Q: What are the two sequences?

A: The target, a WapI family immunity protein from an unclassified Planococcus, or possibly one domain of it: MKVHILGEQAETQIEVLKRSYPKSVDFWDANWLDTMIIIKIPGYSAHFDAQLRADEFRDFHKQLKEMNKRLKRKVELTSMEGVIDVQGRINLLGRIVWKVETQYPVGTGAVLTFEFDSDQSFVPPLLKELEGVLTNYPVIGTP

The starting binder, a nanobody: QVQLQESGGGLVQAGGSLRLSCAASGNDYRRMAIGWYRQAPGKEREFVAAISYNGKTAYADSVKGRFTISRDNAKNTVYLQMNSLKPEDTAVYYCASATRHYWGQGTQVTVSS

Structure prediction before any mutation:
């Protein structure tokens, strides 16, 4: 299952591969997902493994729905270990600025920070992709 | 590699408080999410609390309102403040990276009635 954060001359992909701990049923362990992060921007590309959480995708999806309905102007995908953090802000004309920061390896590696322009027309396809991820990898349990 | 070391465990009466520390060494700790788990004799290990690299916290329902997790990145240390302790909090407490790749050796907490 893939999600694409797309814009002008920039692509951030997150591919969800599997649950990291498929036999776990508690909220903490069950919601870790093995992922692949792919970045393509002018002059740079990156491709690396990362662990992200199902609840991080759920929270991003909720915020993105609210932004698409013009109820909020800011969305975030915040990873627990900071392997990738994404912020989006939409203006009154429907223009979105995405800010992305990655680090690989987590804790010790290089940090890549970039911004790119997008717009609200890219949001419905991203919402559909996130819904697909959450259907296949629902949040399990409660804290 | 990352090494995690717990400290601060001990014996305390019910209603008392303890503060556990999880000190990290090795790689740059500032980007790690750290969790606390506990295991009582004959029981499965259970989640207690976690803190993200940027300070977002999560707690098990059994400890909400009594335990507080915090971090001091200048000291590469995560703290678990445990207040209003109960005999059922008796366990070995482990700190771990959130992805469970690195674990400390554990510190015993015993809450007497």
């Amino acid at each position: 299952m893939k999600v694409h954060i797309l814009g002008e001359q920039a692509e951030t992909q997150i591919e969800v591969l599997k649950r990291s701990y498929p036999k776990s049923v508690d909220f903490w362990d069950a919601n870790w997902l093995d992922t692949m992060i792919i970045i393509k921007i002018p002059g740079y590309s990156a491709h690396f493994d990362a662990q992200l959480r199902a609840d991080e995708f759920r929270d991003f999806h909720k915020q993105l729905k609210e932004m698409n309905k013009r109820l909020k102007r800011k969305v975030e995908l915040t990873s627990m270990e900071g392997v990738i953090d994404v912020q989006g802000r939409i203006n009154l004309l429907g223009r979105i600025v995405w800010k992305v920061e990655t680090q690989y390896p987590v804790g010790t590696g290089a940090v890549l920070t970039f911004e790119f322009d997008s717009d609200q027309s890219f949001v419905p396809p991203l919402l559909k992709e996130l819904e697909g991820v959450l259907t296949n990898y629902p949040v399990i349990g409660t804290p | 590699q990352v090494q995690l070391q717990e400290s601060g465990g001990g014996l305390v009466q019910a209603g008392g408080s303890l503060r556990l520390s999880c000190a990290a060494s090795g790689n740059d700790y500032r980007r790690m999410a750290i969790g606390w788990y506990r295991q009582a004799p004959g029981k499965e290990r259970e989640f207690v609390a976690a803190i993200s690299y940027n300070g977002k916290t999560a707690y098990a329902d059994s400890v909400k309102g009594r335990f507080t997790i915090s971090r001091d990145n200048a000291k590469n240390t995560v703290y678990l403040q445990m207040n209003s302790l109960k005999p059922e909090d008796t366990a070995v407490y482990y700190c771990a990276s959130a992805t469970r790749h690195y674990w400390g050796q554990g510190t015993q907490v015993t809450v007497s009635s």

Q: Where does the nanobody sit?

A: Its CDR1 lies near the target's Gly107 and Thr108, CDR2 near the loop bearing Met80, and CDR3 near Tyr21, Asp29 and Trp32. Framework residues meet the target's helical Trp28. Every structure and binding outcome here is computed, with nothing measured. Numbering is sequential along each chain, and mutations are always in the binder.

Q: Take Asn54Lys and Ala58Leu in CDR2. Asn54 grazes the target's Thr78, while Ala58 has no steady partner. Which way does predicted affinity move?

A: Upward, making this the best design so far. Lys54 forms salt bridges with the target's Asp85 and Glu101, and Leu58 rests against Phe27, Trp28 and Met80. The binder's Lys56 also engages the target, while its Tyr53 loses contacts. Charge pairing and hydrophobic burial probably both help.

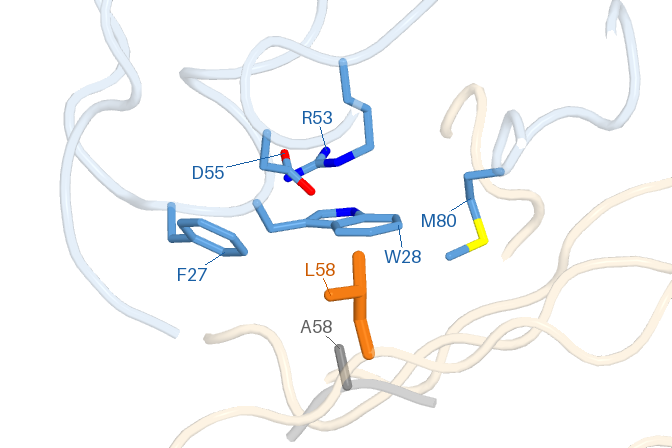
Ala58Leu near Phe27, Trp28 and Met80, with the old side chain gray, the new one orange and target residues blue. These views use one predicted model apiece and draw its polar contacts as dashes; the text goes by what most predictions agree on, which may be fewer bonds.

Q: Now Lys54Arg and Leu58Phe, replacing the residues that make those bridges and hydrophobic contacts. Is the prediction better, worse or a tie?

A: Worse. Arg54 keeps the bridges, but Phe58 misses the target's Phe27, and the binder's Lys56 disengages. Either bulkier side chain may disturb the fit of CDR2.

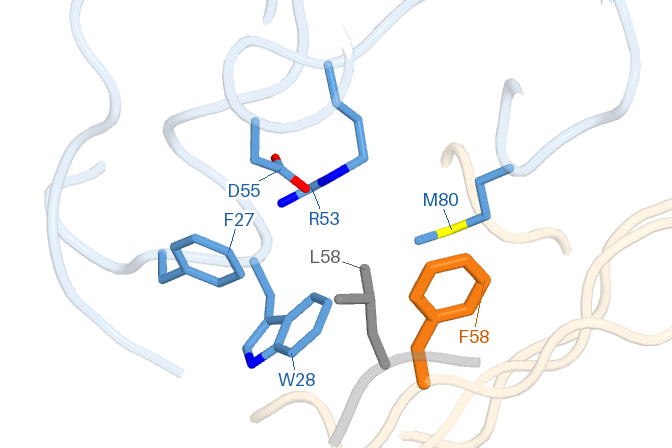
Leu58Phe beside the target's Phe27, Trp28 and Met80.

Q: Ser52 in CDR2 touches the target's Met80, and Thr99 in CDR3 touches Glu81. How would you characterise predicted binding with Ser52Phe and Thr99Asn?

A: Severely impaired. No reliable placement emerges, so contacts cannot explain it. A large ring at 52 might crowd the interface, but either mutation could be responsible.

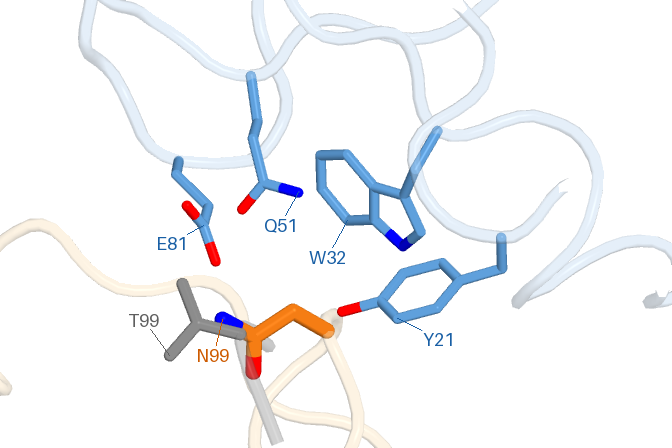
Thr99Asn with the target's Tyr21, Trp32, Gln51 and Glu81.

Q: Asn27 in CDR1 brushes the target's Thr108. Lys56 pairs with the target's Glu56, hydrogen-bonds to the Thr78 backbone and lies against Met80. What net effect is predicted for Asn27Thr with Lys56Asn?

A: A net loss. Thr27 stays marginal, Asn56 finds no lasting partner, and the binder's Lys54 loses its bridge to Glu101. Asparagine probably lacks the reach and charge needed at 56.

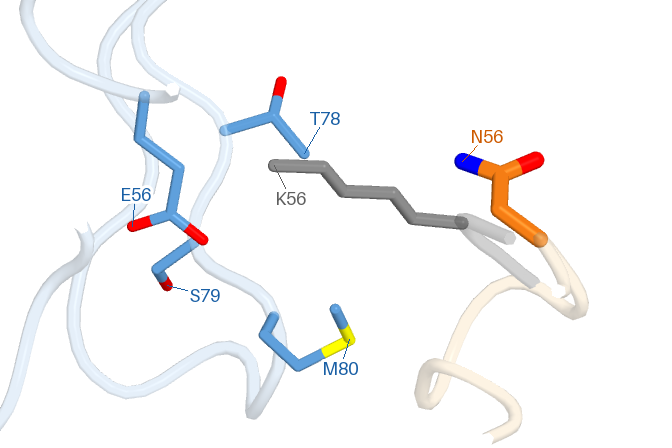
Lys56Asn near the target's Glu56, Thr78 and Met80.

Q: Leu58 covers the target's Phe27, Trp28 and Met80, and Arg100 in CDR3 pairs with Asp29. Where do Leu58Glu and Arg100Lys take predicted affinity?

A: Downward. Lys100 preserves the salt bridge, but Glu58 retains only Trp28. A carboxylate is likely a poor match for that hydrophobic patch.

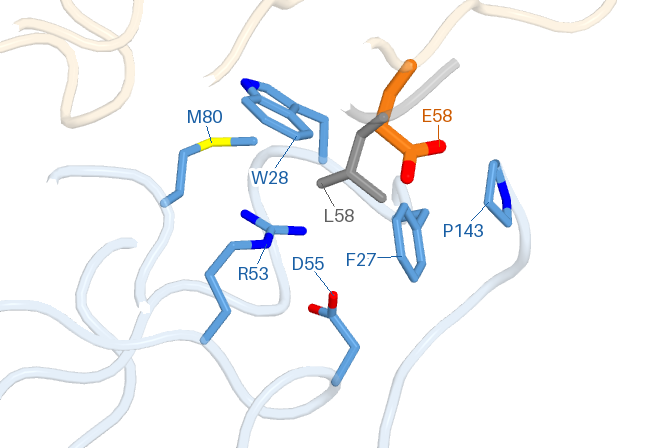
Leu58Glu beside the target's Phe27, Trp28 and Met80.

Q: Lys56Phe replaces the partner of the target's Glu56, and Ala98Lys changes a CDR3 residue nestled against Trp28 and Trp32. Better, worse or tied in the prediction?

A: Much worse, with no trustworthy model of the complex. Removing a salt bridge and pushing a long, charged side chain toward the tryptophans are both plausible causes.

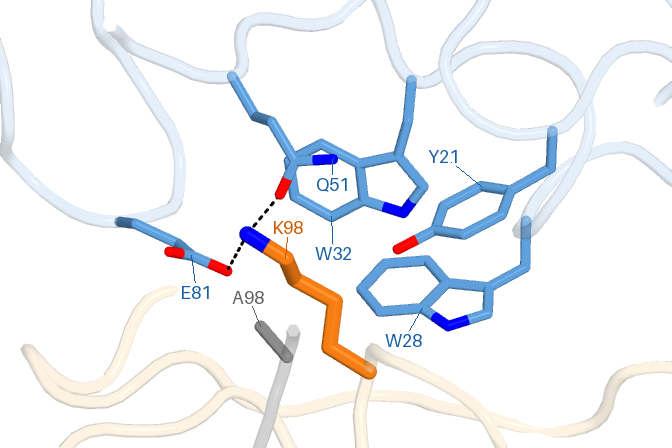
Ala98Lys with the target's Trp28, Trp32 and Glu81.

Q: What about Ser52Phe, at the contact with the target's Met80, together with Leu58Gly on the hydrophobic patch? How is binding expected to fare?

A: It is impaired, and the binder shifts. Phe52 reaches Trp28 and Met80, Gly58 only skims Trp28, and the binder's Tyr37 and Ala50 lose that tryptophan. Phenylalanine can therefore fit at 52, perhaps using room that glycine frees, but apparently without making up for the lost contacts.

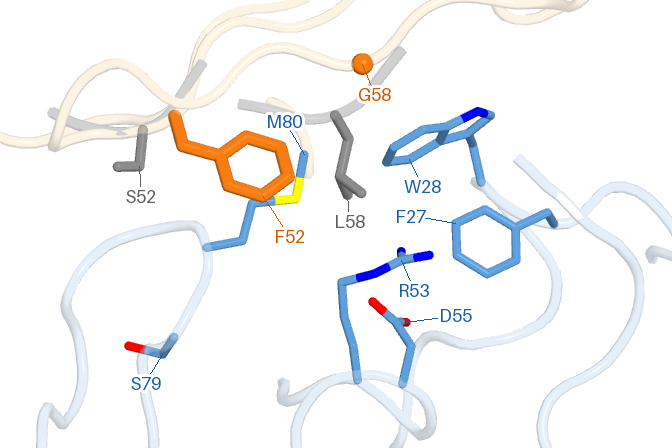
Leu58Gly and Ser52Phe around the target's Phe27, Trp28 and Met80.

Q: Asp28 in CDR1 leans on the target's Thr108, and Lys56 holds Glu56, Thr78 and Met80. What is the modelled net effect of Asp28Asn and Lys56Leu?

A: A loss. Asn28 hydrogen-bonds to the target's Gln103 and the Gly107 backbone, but Leu56 makes no stable contact. The Lys54 bridge to Glu101 goes, as does the hold of framework Asp61 on the target's Pro143. These losses seem to outweigh the new bonds.

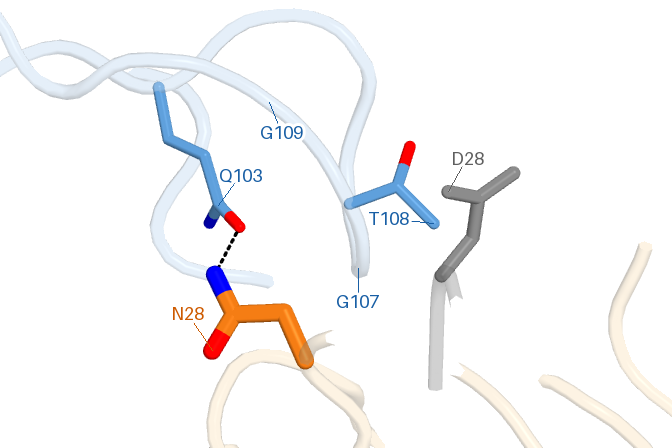
Asp28Asn near the target's Gln103, Gly107 and Thr108, with the old binder laid onto the new pose.

Q: Thr99 meets the target's Glu81, and Arg100 bridges to Asp29. Which direction does computed affinity take with Thr99Glu and Arg100Ser?

A: Downward. Glu99 gains a backbone hydrogen bond to the target's Tyr21 and touches Gln51, but brings its negative charge close to Glu81. Ser100 has no steady partner. Repulsion and the missing bridge could both count.

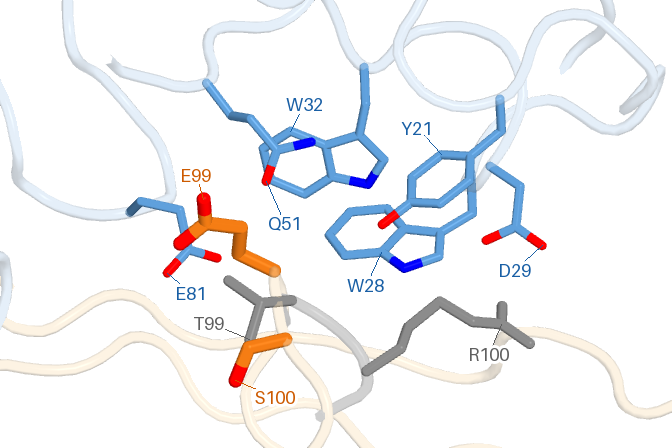
Thr99Glu and Arg100Ser near the target's Tyr21, Asp29, Gln51 and Glu81.

Q: In CDR1, Arg30 just reaches the target's Gly107, and Arg31 lies against Gln103 and Gly107. Is Arg30Lys with Arg31Asn predicted to be better, worse or a tie?

A: About a tie, so the best design so far stands. Lys30 touches the target's Thr108, while Asn31 gives up Gln103 and hydrogen-bonds to the Gly107 backbone. The exchanges seem to balance.

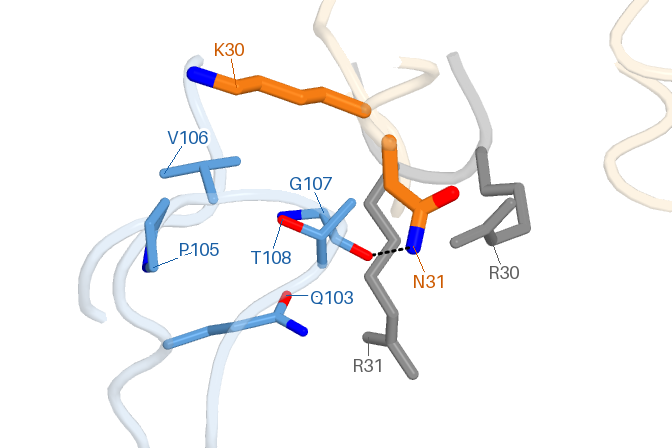
Arg31Asn and Arg30Lys beside the target's Gln103, Gly107 and Thr108.

Q: Suppose Arg31Asn, at that same contact, comes with Lys56Leu, replacing the partner of the target's Glu56. What is the predicted binding outcome?

A: Impaired binding. Asn31 bonds to Gly107 as before, and Leu56 touches only Thr78. Since Asn31 is tolerated in the previous variant, losing the lysine is the likelier cause.

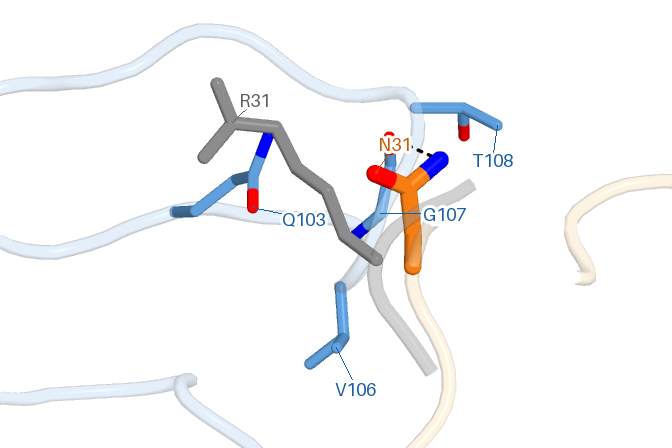
Arg31Asn near the target's Gln103, Val106 and Gly107.

Q: Also in CDR1, Met32 skims the target's Gly107, and Ala33 sits against Met80. What net effect is expected from Met32Ile and Ala33Pro?

A: A net gain, and this becomes the best design so far. Ile32 lightly touches the target's Val106, and Pro33 contacts both Met80 and Glu81. The binder's Ala50 gains Met80, although its Ala98 loses Trp32. Proline may fill space and stiffen the loop, but its contribution cannot be separated from isoleucine's.

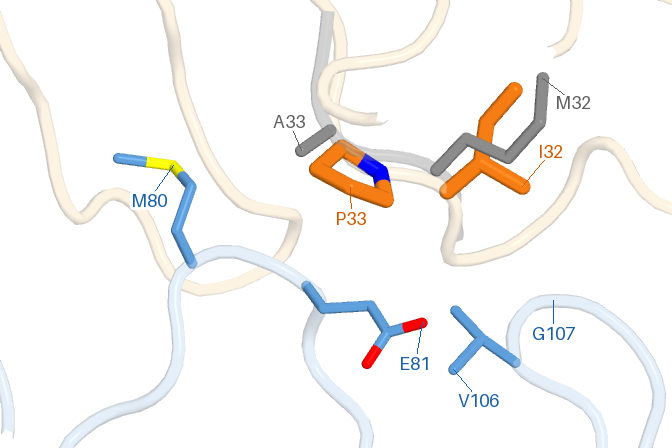
Ala33Pro and Met32Ile with the target's Met80, Glu81, Val106 and Gly107.

Q: In that design, Asp28 hydrogen-bonds to the target's Thr108, and neighbouring Tyr29 has no regular partner. Where does predicted affinity go with Asp28Ile and Tyr29Leu?

A: Down. Ile28 still touches Thr108, but its side chain cannot hydrogen-bond, which may explain the drop. Leu29 makes no lasting contact, so any effect it has is probably indirect.

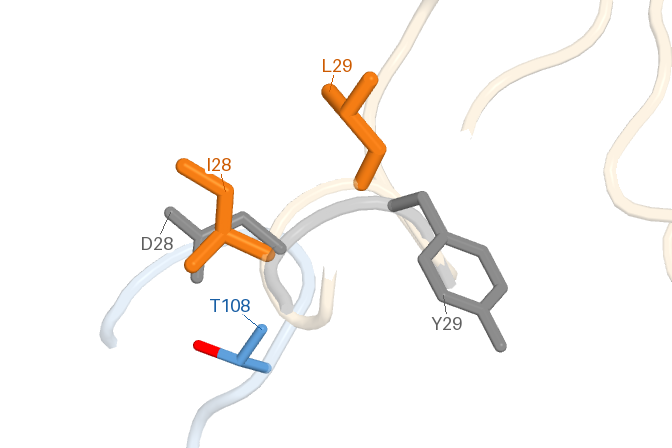
Asp28Ile and Tyr29Leu near the target's Thr108.

Q: Pair Asp28Ile, at the Thr108 hydrogen bond, with Ala98Val, where alanine rests on the target's Trp28. Does the prediction come out better, worse or level?

A: Worse. Ile28 makes only glancing contact with Thr108. Val98 reaches both Trp28 and Trp32, but the binder's Pro33 loses Met80. The missing hydrogen bond or crowding by valine could be at fault.

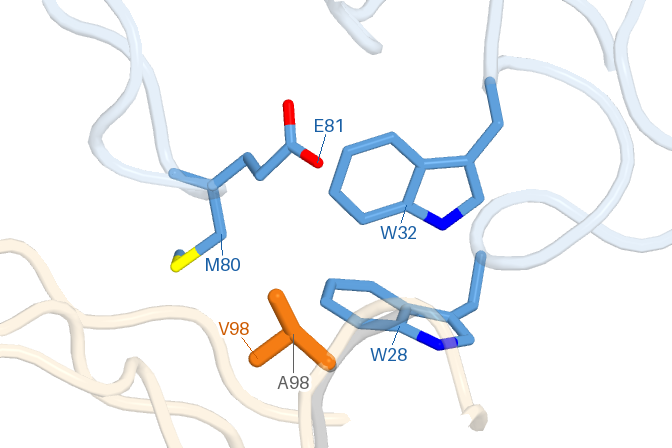
Ala98Val among the target's Trp28, Trp32, Met80 and Glu81.

Q: Arg31 now bridges to the target's Glu101 and touches Gln103 and Gly107, while Arg100 engages Tyr21 and Asp29. How does modelled binding respond to Arg31His and Arg100Gly?

A: It is impaired. His31 keeps only Gly107, and Gly100 has no steady contact. Both positions give up salt bridges to this acidic surface, which is the probable cost.

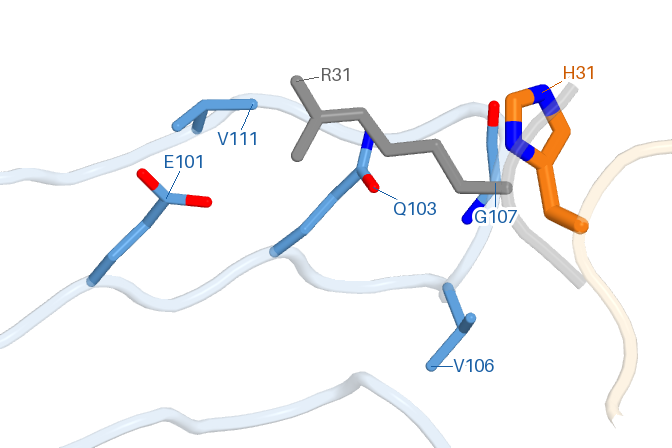
Arg31His beside the target's Glu101, Gln103 and Gly107.

Q: Ala98 rests on the target's Trp28. Thr99 now touches Trp32 and Gln51, with a backbone hydrogen bond to Tyr21. What is the predicted net effect of Ala98Val and Thr99Ser?

A: A net loss. Val98 trades Trp28 for Trp32, Ser99 merely brushes Tyr21, and the binder's Asp28 eases off Thr108. Adding bulk at 98 while removing threonine's methyl group may unseat CDR3.

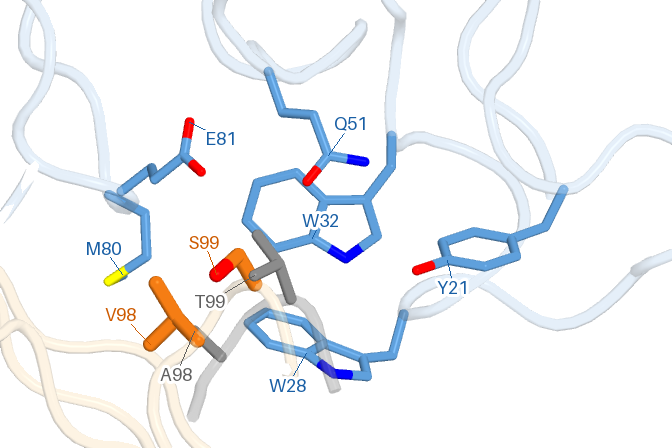
Ala98Val and Thr99Ser near the target's Tyr21, Trp28, Trp32 and Gln51.

Q: Pro33 fits against the target's Met80 and Glu81, and Arg100 holds Tyr21 and Asp29. Which way is affinity expected to move with Pro33Trp and Arg100Gly?

A: Sharply downward, with no dependable pose. Gly100 also appears in a variant with a milder loss, so the tryptophan is suspect, probably being too large for this spot.

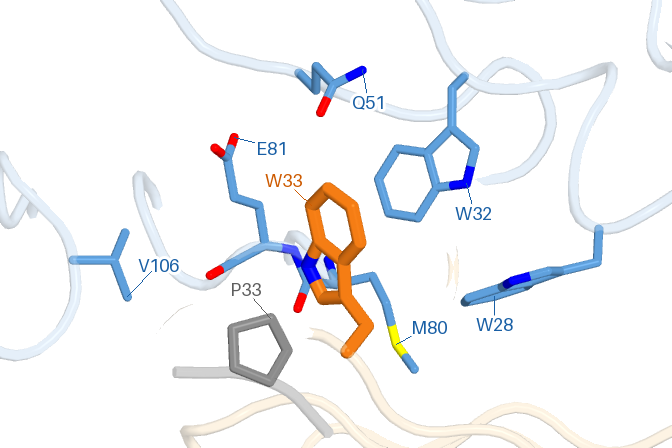
Pro33Trp with the target's Trp28, Met80 and Glu81.

Q: Which design is best overall?

A: The one carrying Met32Ile, Ala33Pro, Asn54Lys and Ala58Leu. It is predicted to bind far better than the start, with moderate confidence in the modelled interface.

Its sequence: QVQLQESGGGLVQAGGSLRLSCAASGNDYRRIPIGWYRQAPGKEREFVAAISYKGKTLYADSVKGRFTISRDNAKNTVYLQMNSLKPEDTAVYYCASATRHYWGQGTQVTVSS

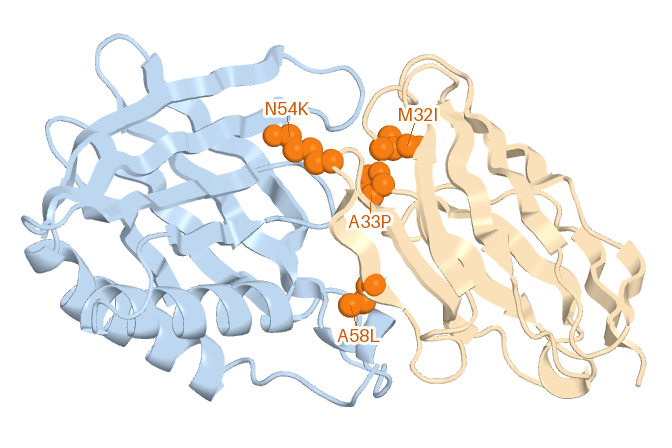
The whole final complex, with the target pale blue, the binder pale orange and side chains that differ from the start as orange spheres.

Q: What does this target want from a binder?

A: The predictions favor a snug hydrophobic centre bordered by positive charges, though paired mutations leave individual contributions uncertain. The target's Phe27, Trp28 and Met80 are covered by the binder's Leu58, framework Tyr37 and Phe47, and compact Pro33, Ala50, Ser52 and Ala98.

Around them, the binder's Lys54 pairs with Asp85 and Glu101, Lys56 with the target's Glu56, and Arg100 with Asp29. Every variant replacing Lys56 is predicted to bind worse. The binder's Arg31 also reaches Glu101, though that position appears more forgiving. Its Asp28 supplies a hydrogen bond to Thr108, and Thr99 fits against Trp32 and Gln51.

The predictions argue against added bulk at binder positions 33, 52 and 98, acidic residues at 58 or 99, an aromatic ring or glycine at 58, isoleucine at 28, and removing the positive charge at 56 or 100.